# Fitting a nanobody to ribosomal protein bS6

This site on the small ribosomal subunit protein bS6, from the Bacteroidota/Chlorobiota group, poses a problem of mixed chemistry. A sheet bearing aromatic, aliphatic and charged side chains lies beside a helix rich in arginine. A binder must cover the nonpolar surface without leaving buried charges short of partners.

The target sequence is: MAQKYQYELTYVISGVVKQNQVDDIVRKVNHLIESNDGDVLEVDEWGNQRLAYEIDRKRSGYYVNMYFQAPGELVPRLERELDINDDVLRYLTLRMDAKMRRHYEQRKKRRAQEAAEEEAADESDEE

The starting nanobody is: QVQLQESGGGLVQAGGSLRLSCAASGRTSDLKVMGWFRQAPGKEREFVATVNLLLDITVYADFVKGRFTLSRDNAKNMVYLQMNSLKPEDTAVYYCGADPLSGLISGNAEDAYWGQGTQVTVSS

In silico complex, binder last:
């Protein structure tokens, strides 16, 4: 029975690739996780951001931040796939400790509450 | 668990410079991102500059256009914002923010730790 952990992955894709290539990379990452007994929890694409300095002669990068659960043996394979992709400039995989998981869950709750409050406000306007 | 203290704000003429400082204390080893946001009266808090402390990647809002430089002193848990060529539209309360997750700080939500803010006023 493989033990699963929760992870935060941040990776930066070269800003010179086209959006369909960005989408392919994100899809490949998500597929790798899900095809190896993992579950993607959330993907937040920040889009192109101006970098303060050059990374591999690039001044912009497409930022992706995501959360997933997976067996620990997935991580080295995932990082190898990111390492060999010339369009991935940087990445960081963190196994979430209890403090990170608490912050993540509190953020989820707050965003869900804000969404519910906006929905309630829209309904009161219709009165 | 984390406290942020900004300093360095003030009144300056257009074209002038200011250097903002943010000192982090408490459980600072848990932090992944630090940065600066600003809020003018009647506007929402907007992103200025952030650094991912582990990736060592700094990003700037488009309006900065090279006028501001974010730097840091990891030994002292300090982040700085050097602001040059200031314009009246830069007038705002500048907030230091920090996040225990690696995402961009959301700005207006309680998703991050925030300082009390420091006023920057740029006169024409």
């Amino acid at each position: 029975m493989a033990q699963k952990y929760q992870y935060e992955l941040t990776y930066v894709i070269s800003g010179v690739v086209k959006q369909n290539q960005v989408d392919d990379i994100v899809r490949k990452v998500n597929h790798l996780i899900e095809s190896n007994d993992g579950d993607v929890l959330e993907v937040d694409e920040w889009g192109n951001q101006r970098l303060a300095y050059e990374i591999d002669r690039k001044r912009s990068g497409y930022y992706v931040n995501m959360y997933f659960q997976a067996p620990g043996e997935l991580v080295p394979r995932l990082e190898r796939e990111l390492d060999i992709n010339d369009d991935v400039l940087r990445y960081l995989t963190l196994r979430m400790d209890a403090k990170m998981r608490r912050h993540y869950e509190q953020r989820k709750k707050r965003r869900a509450q804000e969404a519910a409050e906006e929905e309630a406000a829209d309904e009161s306007d219709e009165e | 668990q984390v406290q942020l203290q900004e300093s360095g704000g003030g009144l300056v003429q257009a074209g002038g410079s200011l250097r903002l400082s943010c000192a982090a204390s408490g459980r600072t080893s848990d932090l992944k991102v630090m940065g600066w946001f600003r809020q003018a009266p009647g506007k929402e808090r907007e992103f200025v500059a952030t650094v991912n402390l582990l990736l060592d990647i700094t990003v700037y809002a488009d309006f900065v256009k090279g006028r501001f430089t974010l730097s840091r002193d990891n030994a002292k848990n300090m982040v700085y914002l050097q602001m040059n060529s200031l314009k009246p539209e830069d007038t705002a309360v500048y907030y230091c923010g920090a996040d225990p997750l690696s995402g961009l700080i959301s700005g207006n939500a309680e998703d991050a730790y925030w300082g009390q803010g420091t006023q920057v006023t740029v006169s024409s």

All structures and outcomes here are computed, and none has been tested at the bench. Numbering is sequential along each chain and follows no antibody scheme. Substitutions always belong to the binder.

## The sheet edge and the base of CDR3

The first mutant, p.Thr58Lys with p.Asp99Asn and p.Ile105Asn, is favored by the calculation over the starting design. Binder position 58 gives up its backbone hydrogen bond with target Ala52, and position 99 its salt bridge with target Arg107. In exchange, binder Asn52 and Ser102 gain hydrogen bonds to target Tyr63. These may outweigh the losses, though no single substitution can take the credit. The mutant becomes the current lead.

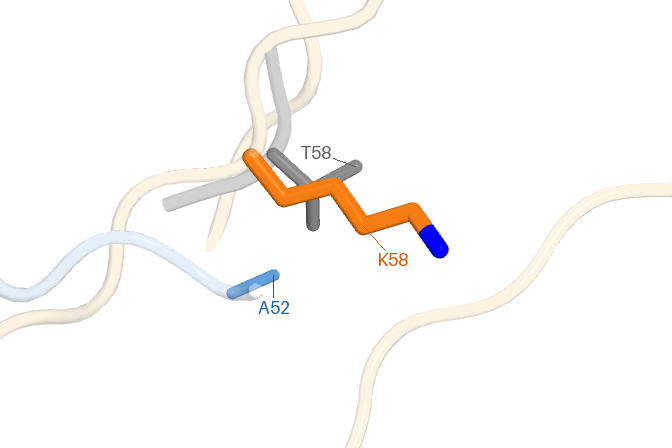
The p.Thr58Lys substitution beside target Ala52, with the old side chain gray, the new one orange and the target blue. Each close-up shows one of several predicted models, with close polar atoms joined by dashes; the description keeps to bonds found in a majority of the models.

Combining p.Lys58Thr, p.Gly103Thr and p.Asn105Ile lowers predicted affinity. The bond to target Ala52 returns and binder Thr103 rests against target Trp46, but both new bonds to target Tyr63 disappear, which supports their importance. The current lead stays, as it does after every disfavored mutant.

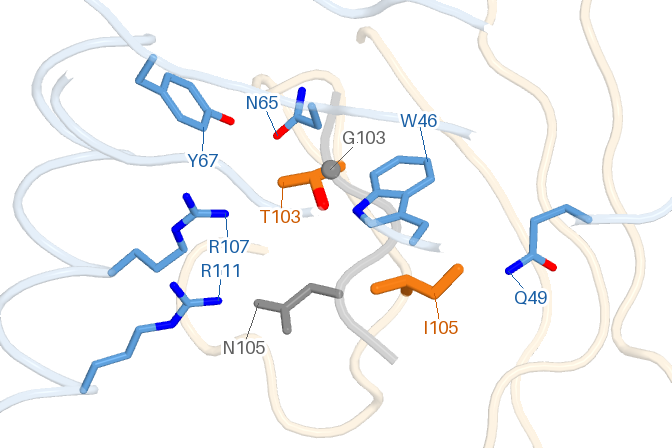
Substitutions p.Gly103Thr and p.Asn105Ile with target Trp46, Tyr67 and Arg107.

## CDR1 and the start of the helix

The pair p.Asp30Ala and p.Lys32Glu is predicted to be severely damaging, and no reliable complex emerges. In the current lead, Asp30 pairs with target Lys99, while Lys32 lies against target Leu94 and Met100. Removing a salt bridge and reversing a nearby charge could each contribute.

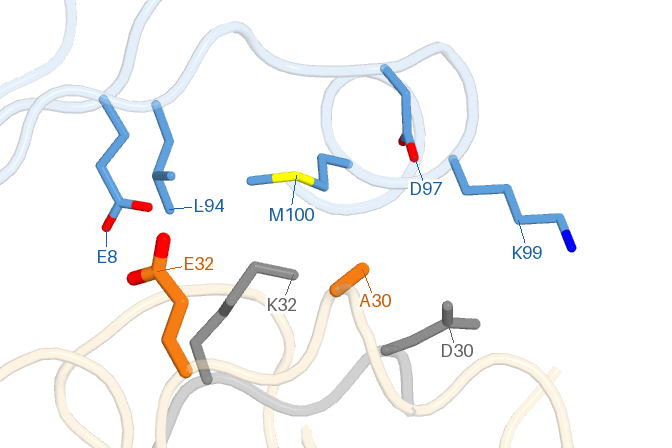
Substitutions p.Lys32Glu and p.Asp30Ala with target Glu8, Leu94, Lys99 and Met100.

## Nonpolar surfaces of the sheet and helix

The mutant carrying p.Leu55Thr, p.Leu101Met and p.Asn108Met is strongly disfavored and cannot be placed with confidence. Binder Leu55 normally covers target Thr10 and Leu92, and binder Leu101 nestles among target Tyr67, Met100, His103, Tyr104 and Arg107. Binder Asn108 only grazes the target, so the leucine changes are the likelier causes.

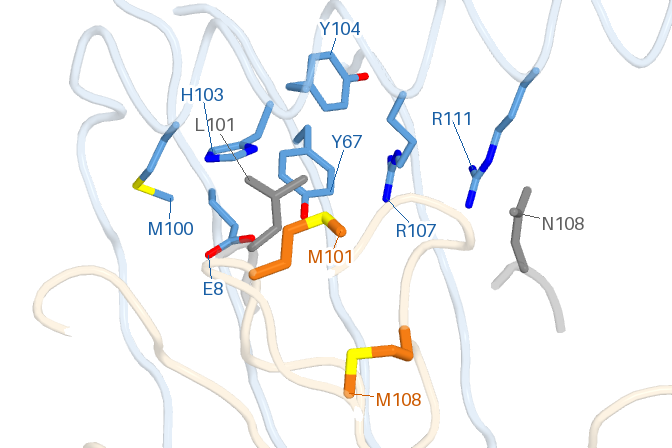
Substitutions p.Leu101Met and p.Asn108Met, overlaid on the current lead's pose, with target Met100, Tyr104 and Arg111.

With p.Ile57Ala and p.Leu101Glu, predicted affinity is much lower, and the binding mode is unresolved. Alanine shortens a side chain that leaned on target Arg90. Glutamate would bring a carboxylate into the largely nonpolar surroundings of binder Leu101, probably at a high cost in lost hydration.

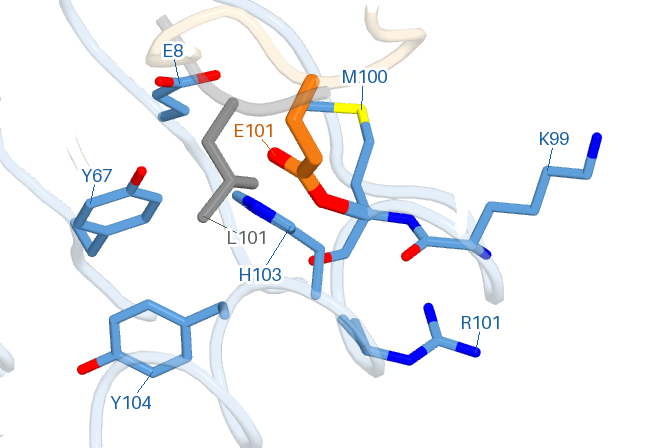
The p.Leu101Glu substitution with target Tyr67, Met100 and Tyr104.

Together, p.Leu55Val and p.Leu101Gly are heavily disfavored by the calculation, again without a dependable structure. Valine has less reach toward target Leu92, and glycine offers the helix no side chain, so both patches are plausibly underfilled.

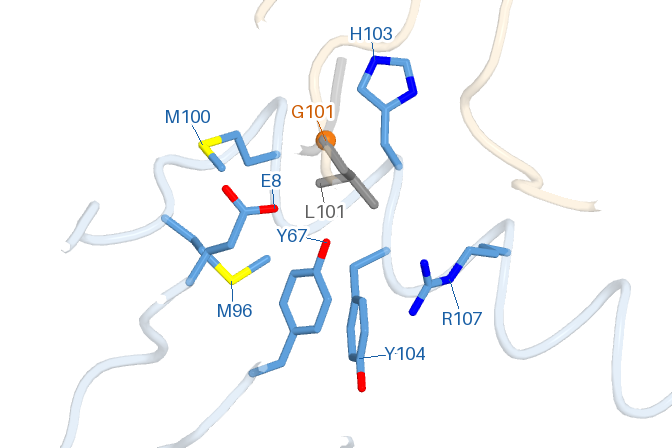
The p.Leu101Gly substitution, overlaid on the current lead's pose, with target Met100, His103 and Tyr104.

The set p.Leu55Gln, p.Leu104Ile and p.Tyr113Met is predicted to be very damaging, and its placement is uncertain even with binder Leu101 intact. Glutamine would put a polar amide against target Leu92, while isoleucine reshapes a contact with target Trp46 and Tyr63. Binder Tyr113 had only brushed target His103.

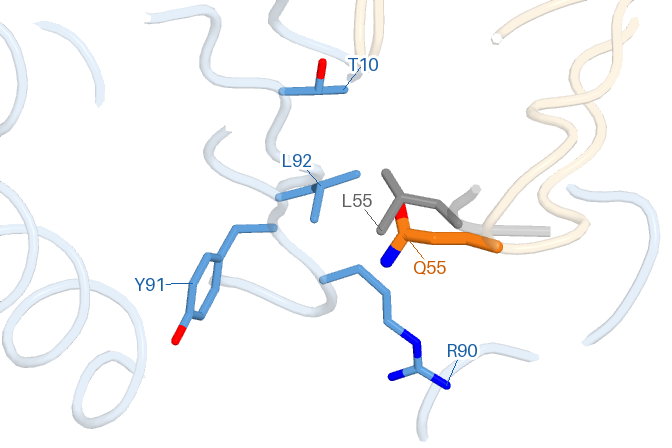
The p.Leu55Gln substitution, overlaid on the current lead's pose, with target Thr10, Arg90, Tyr91 and Leu92.

For p.Leu101Ile with p.Leu104Phe, predicted affinity is far lower. Binder Ile101 keeps target Met100 and His103 but loses Tyr67, Tyr104 and Arg107, and binder Phe104 scarcely meets target Trp46. Both replacements are hydrophobic, which suggests that shape matters: isoleucine branches closer to the backbone than leucine, and phenylalanine is larger and flat.

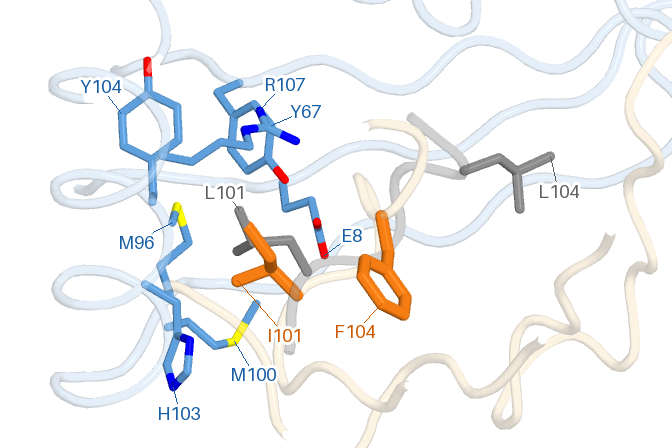
Substitutions p.Leu101Ile and p.Leu104Phe with target Tyr67, Met100, His103 and Tyr104.

## Around target Glu8 and Leu92

The combination of p.Ser102Leu, p.Ser106Thr and p.Asn108Thr is disfavored. Binder Leu102 gains packing against target Glu8, Thr10, Leu92 and Leu94, and binder Thr106 against target Trp46. However, the serine hydroxyl's bond to Glu8 goes, as do the bonds to target Tyr63. Extra packing apparently fails to repay the lost polar partners.

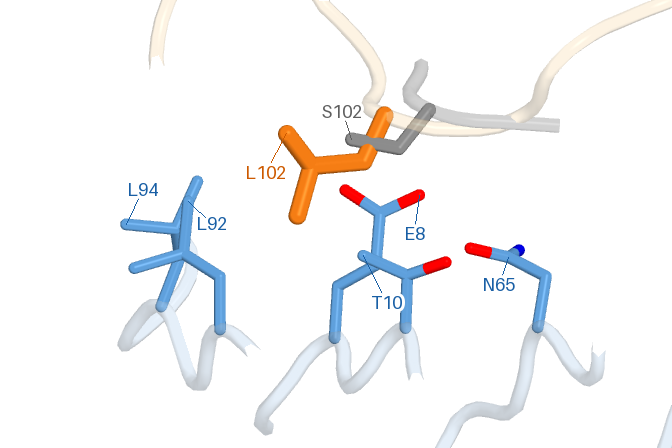
The p.Ser102Leu substitution with target Glu8, Thr10, Leu92 and Leu94.

Introducing p.Leu55Phe, p.Leu101Met and p.Asn105Ile sharply lowers predicted affinity and leaves no trustworthy arrangement. A ring may crowd target Thr10 and Leu92, and flexible methionine may fit the helix less well than leucine, but there are no contacts to confirm either idea.

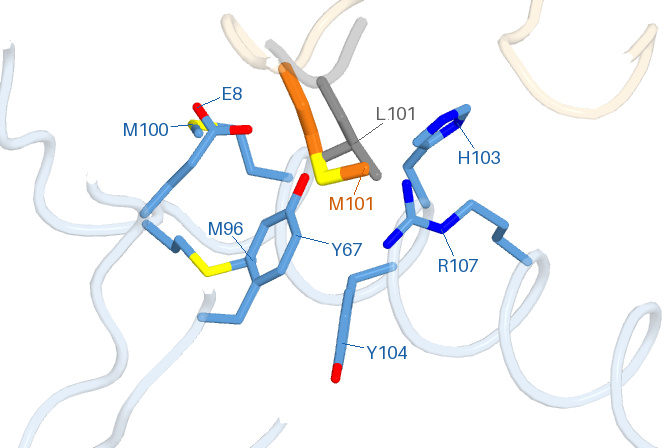
The p.Leu101Met substitution with target Tyr67, Met100 and His103.

The calculation strongly disfavors p.Lys32Glu with p.Asp56Gly and p.Ser106Ala. Binder Glu32 now sits near the like charge of target Glu8, position 56 loses its backbone hydrogen bond to target Tyr53, and the nanobody shifts. Repulsion would fit both mutants that carry Glu32.

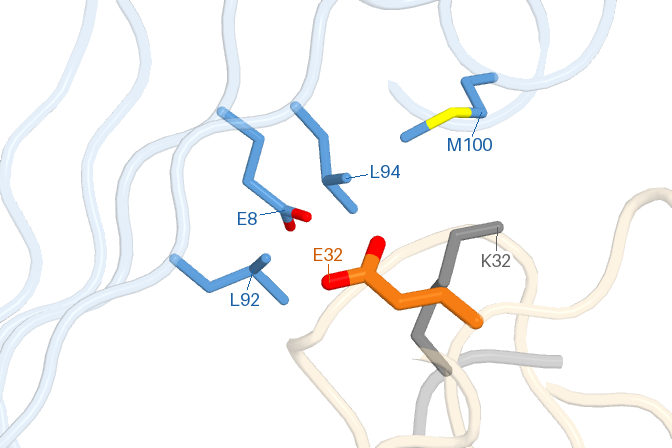
The p.Lys32Glu substitution with target Glu8, Leu94 and Met100.

Pairing p.Leu55Tyr with p.Ser102Glu is predicted to be highly damaging, with no credible docking. Binder Ser102 donates a hydrogen bond to target Glu8, whereas glutamate would probably repel it. Tyrosine also adds bulk beside target Leu92.

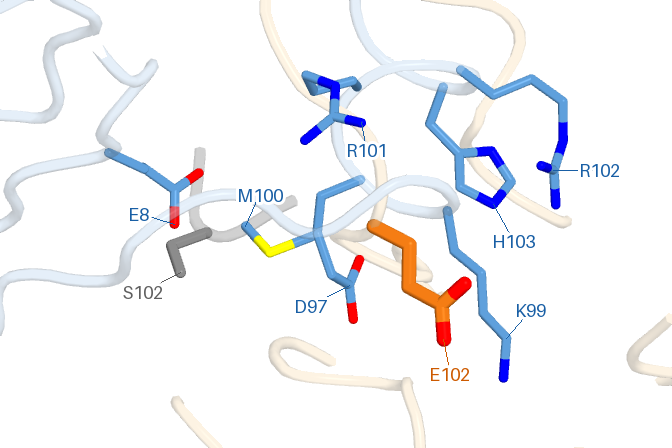
The p.Ser102Glu substitution, overlaid on the current lead's pose, with target Glu8, Met100 and His103.

## The charged rim and the CDR2 strand

Predicted affinity falls steeply with p.Val59Asn, p.Ser106Thr and p.Asp111Arg, and the complex is poorly defined. Binder Asp111 had paired with target Arg110, so arginine there would face a positive helix. Asparagine also replaces a nonpolar contact with target Leu51.

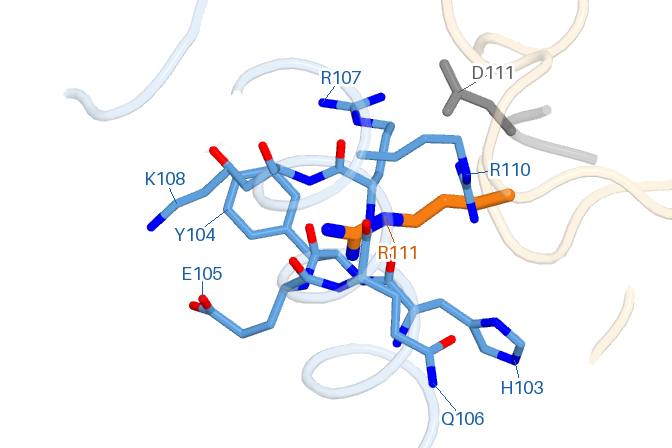
The p.Asp111Arg substitution, overlaid on the current lead's pose, with target Arg107 and Arg110.

The mutant with p.Leu101Val and p.Asp111Ser is strongly disfavored. Like isoleucine, valine holds only target Met100 and His103. Serine loses the salt bridge to target Arg110, and a new one between binder Glu110 and target Arg111 evidently does not compensate.

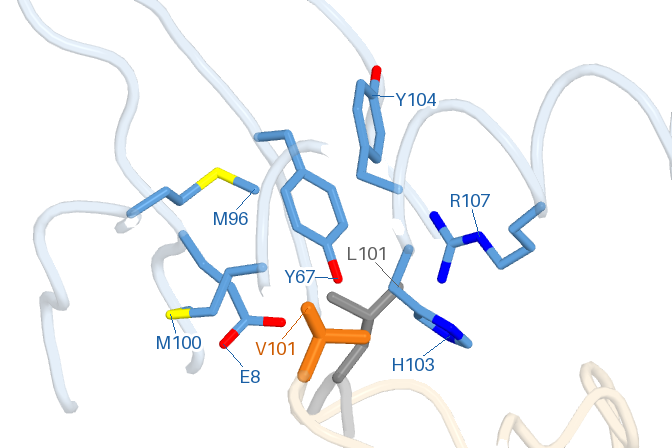
The p.Leu101Val substitution with target Met100, His103, Tyr104 and Arg107.

With p.Arg27Gln and p.Lys58Ile, predicted affinity is higher. Glutamine removes a positive charge near target Lys99, while isoleucine lies against target Ala52 and restores the backbone hydrogen bond there. Either could explain the gain, which comes although binder Asp111 loses its bridge to target Arg110. Both substitutions join the current lead.

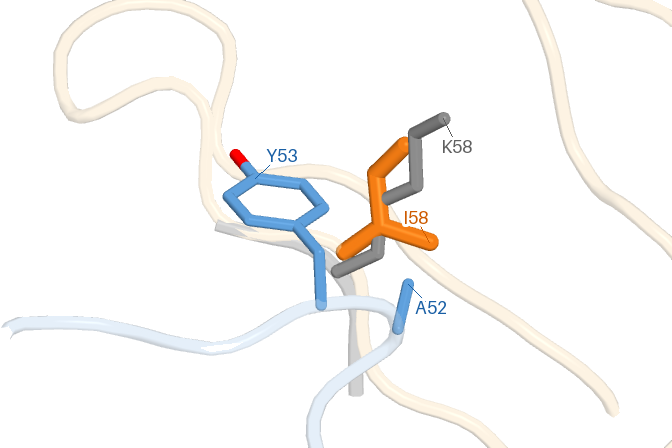
The p.Lys58Ile substitution with target Ala52 and Tyr53.

## CDR3 against the helix

The trio p.Leu101Phe, p.Leu104Ser and p.Glu110Leu is predicted to be severely damaging. Phenylalanine loses target Met100, and serine gives up packing against target Trp46, Gln49 and Tyr63. Leucine cannot reproduce the salt bridges from binder Glu110 to target Arg107 and Arg111.

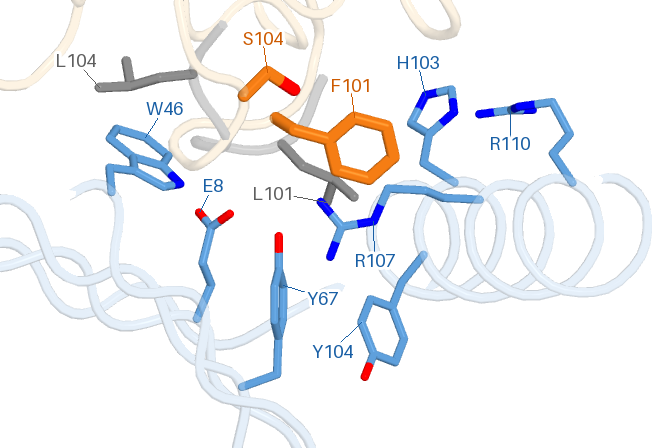
Substitutions p.Leu101Phe and p.Leu104Ser with target Trp46, His103 and Tyr104.

Combining p.Leu101Phe with p.Gly107Asn gives much lower predicted affinity. Binder Asn107 adds hydrogen bonds to target Asp44 and Arg111, but the ring trades target Met100 for Tyr67, and the bonds to target Tyr63 vanish. The larger residues may displace neighboring contacts.

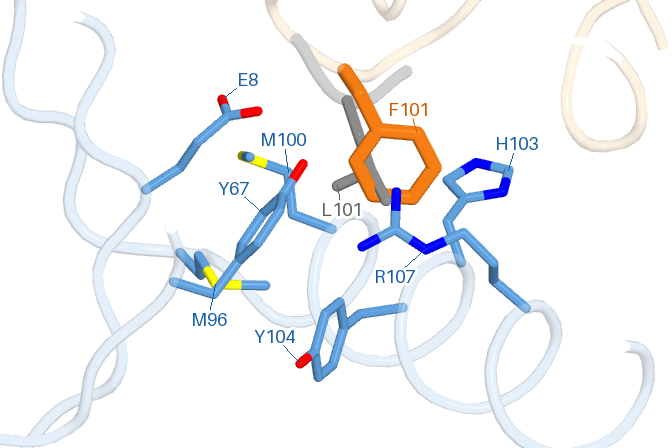
The p.Leu101Phe substitution with target Tyr67, His103, Tyr104 and Arg107.

The pair p.Pro100Val and p.Leu101Phe is disfavored, though less severely. Both new side chains reach target Met100, which may soften the penalty. The ring contacts a broad patch but loses target Arg107, while binder Asn52 releases target Tyr63 and binder Leu55 leaves target Thr10.

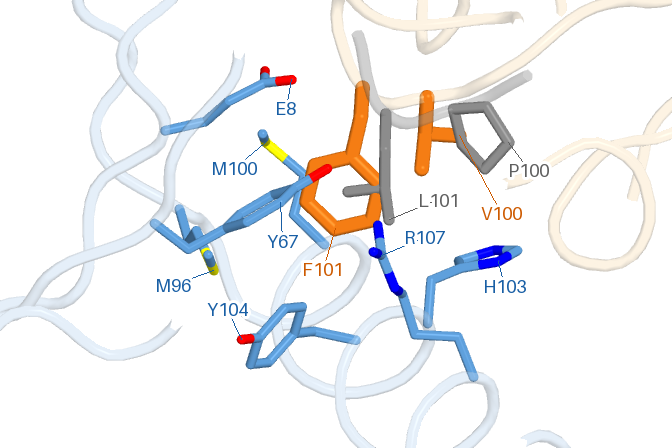
Substitutions p.Leu101Phe and p.Pro100Val with target Met96, Met100 and His103.

## The whole interface

The best design carries p.Arg27Gln, p.Thr58Ile, p.Asp99Asn and p.Ile105Asn. The calculation favors it strongly over the start and models its interface with confidence.

Its sequence is: QVQLQESGGGLVQAGGSLRLSCAASGQTSDLKVMGWFRQAPGKEREFVATVNLLLDIIVYADFVKGRFTLSRDNAKNMVYLQMNSLKPEDTAVYYCGANPLSGLNSGNAEDAYWGQGTQVTVSS

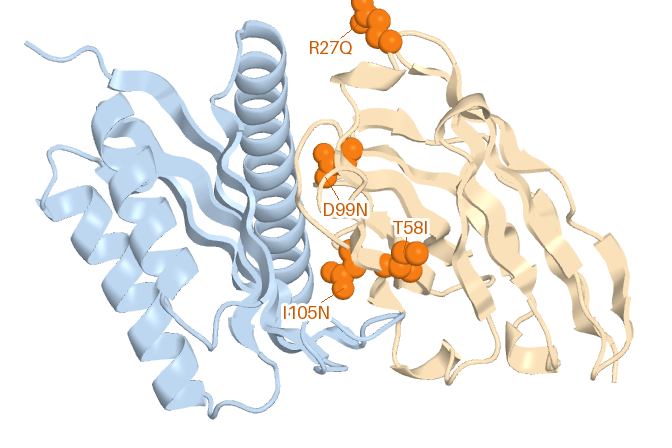
The final complex, with the target pale blue, the binder pale orange and side chains that differ from the start as orange spheres.

Because substitutions always come in groups, preferences at single positions are inferences. The predictions favor leucine at three binder positions: 101 against target Met100, His103, Tyr104 and Arg107; 55 against target Thr10, Tyr91 and Leu92; and 104 against target Trp46, Gln49 and Tyr63. Every mutant that replaces one of them fares worse, even with another hydrophobic residue.

Around this core, the predictions favor small polar partners, with binder Ser102 bonding to target Glu8 and joining binder Asn52 at target Tyr63. They also favor isoleucine at binder position 58 beside target Ala52, together with a neutral residue at 27. Acidic binder residues at 30 and 110 suit target Lys99 and the helix arginines, respectively. The changes to avoid are acids at binder positions 32 and 102 near target Glu8, positive charge facing the helix, and added bulk that costs existing hydrogen bonds.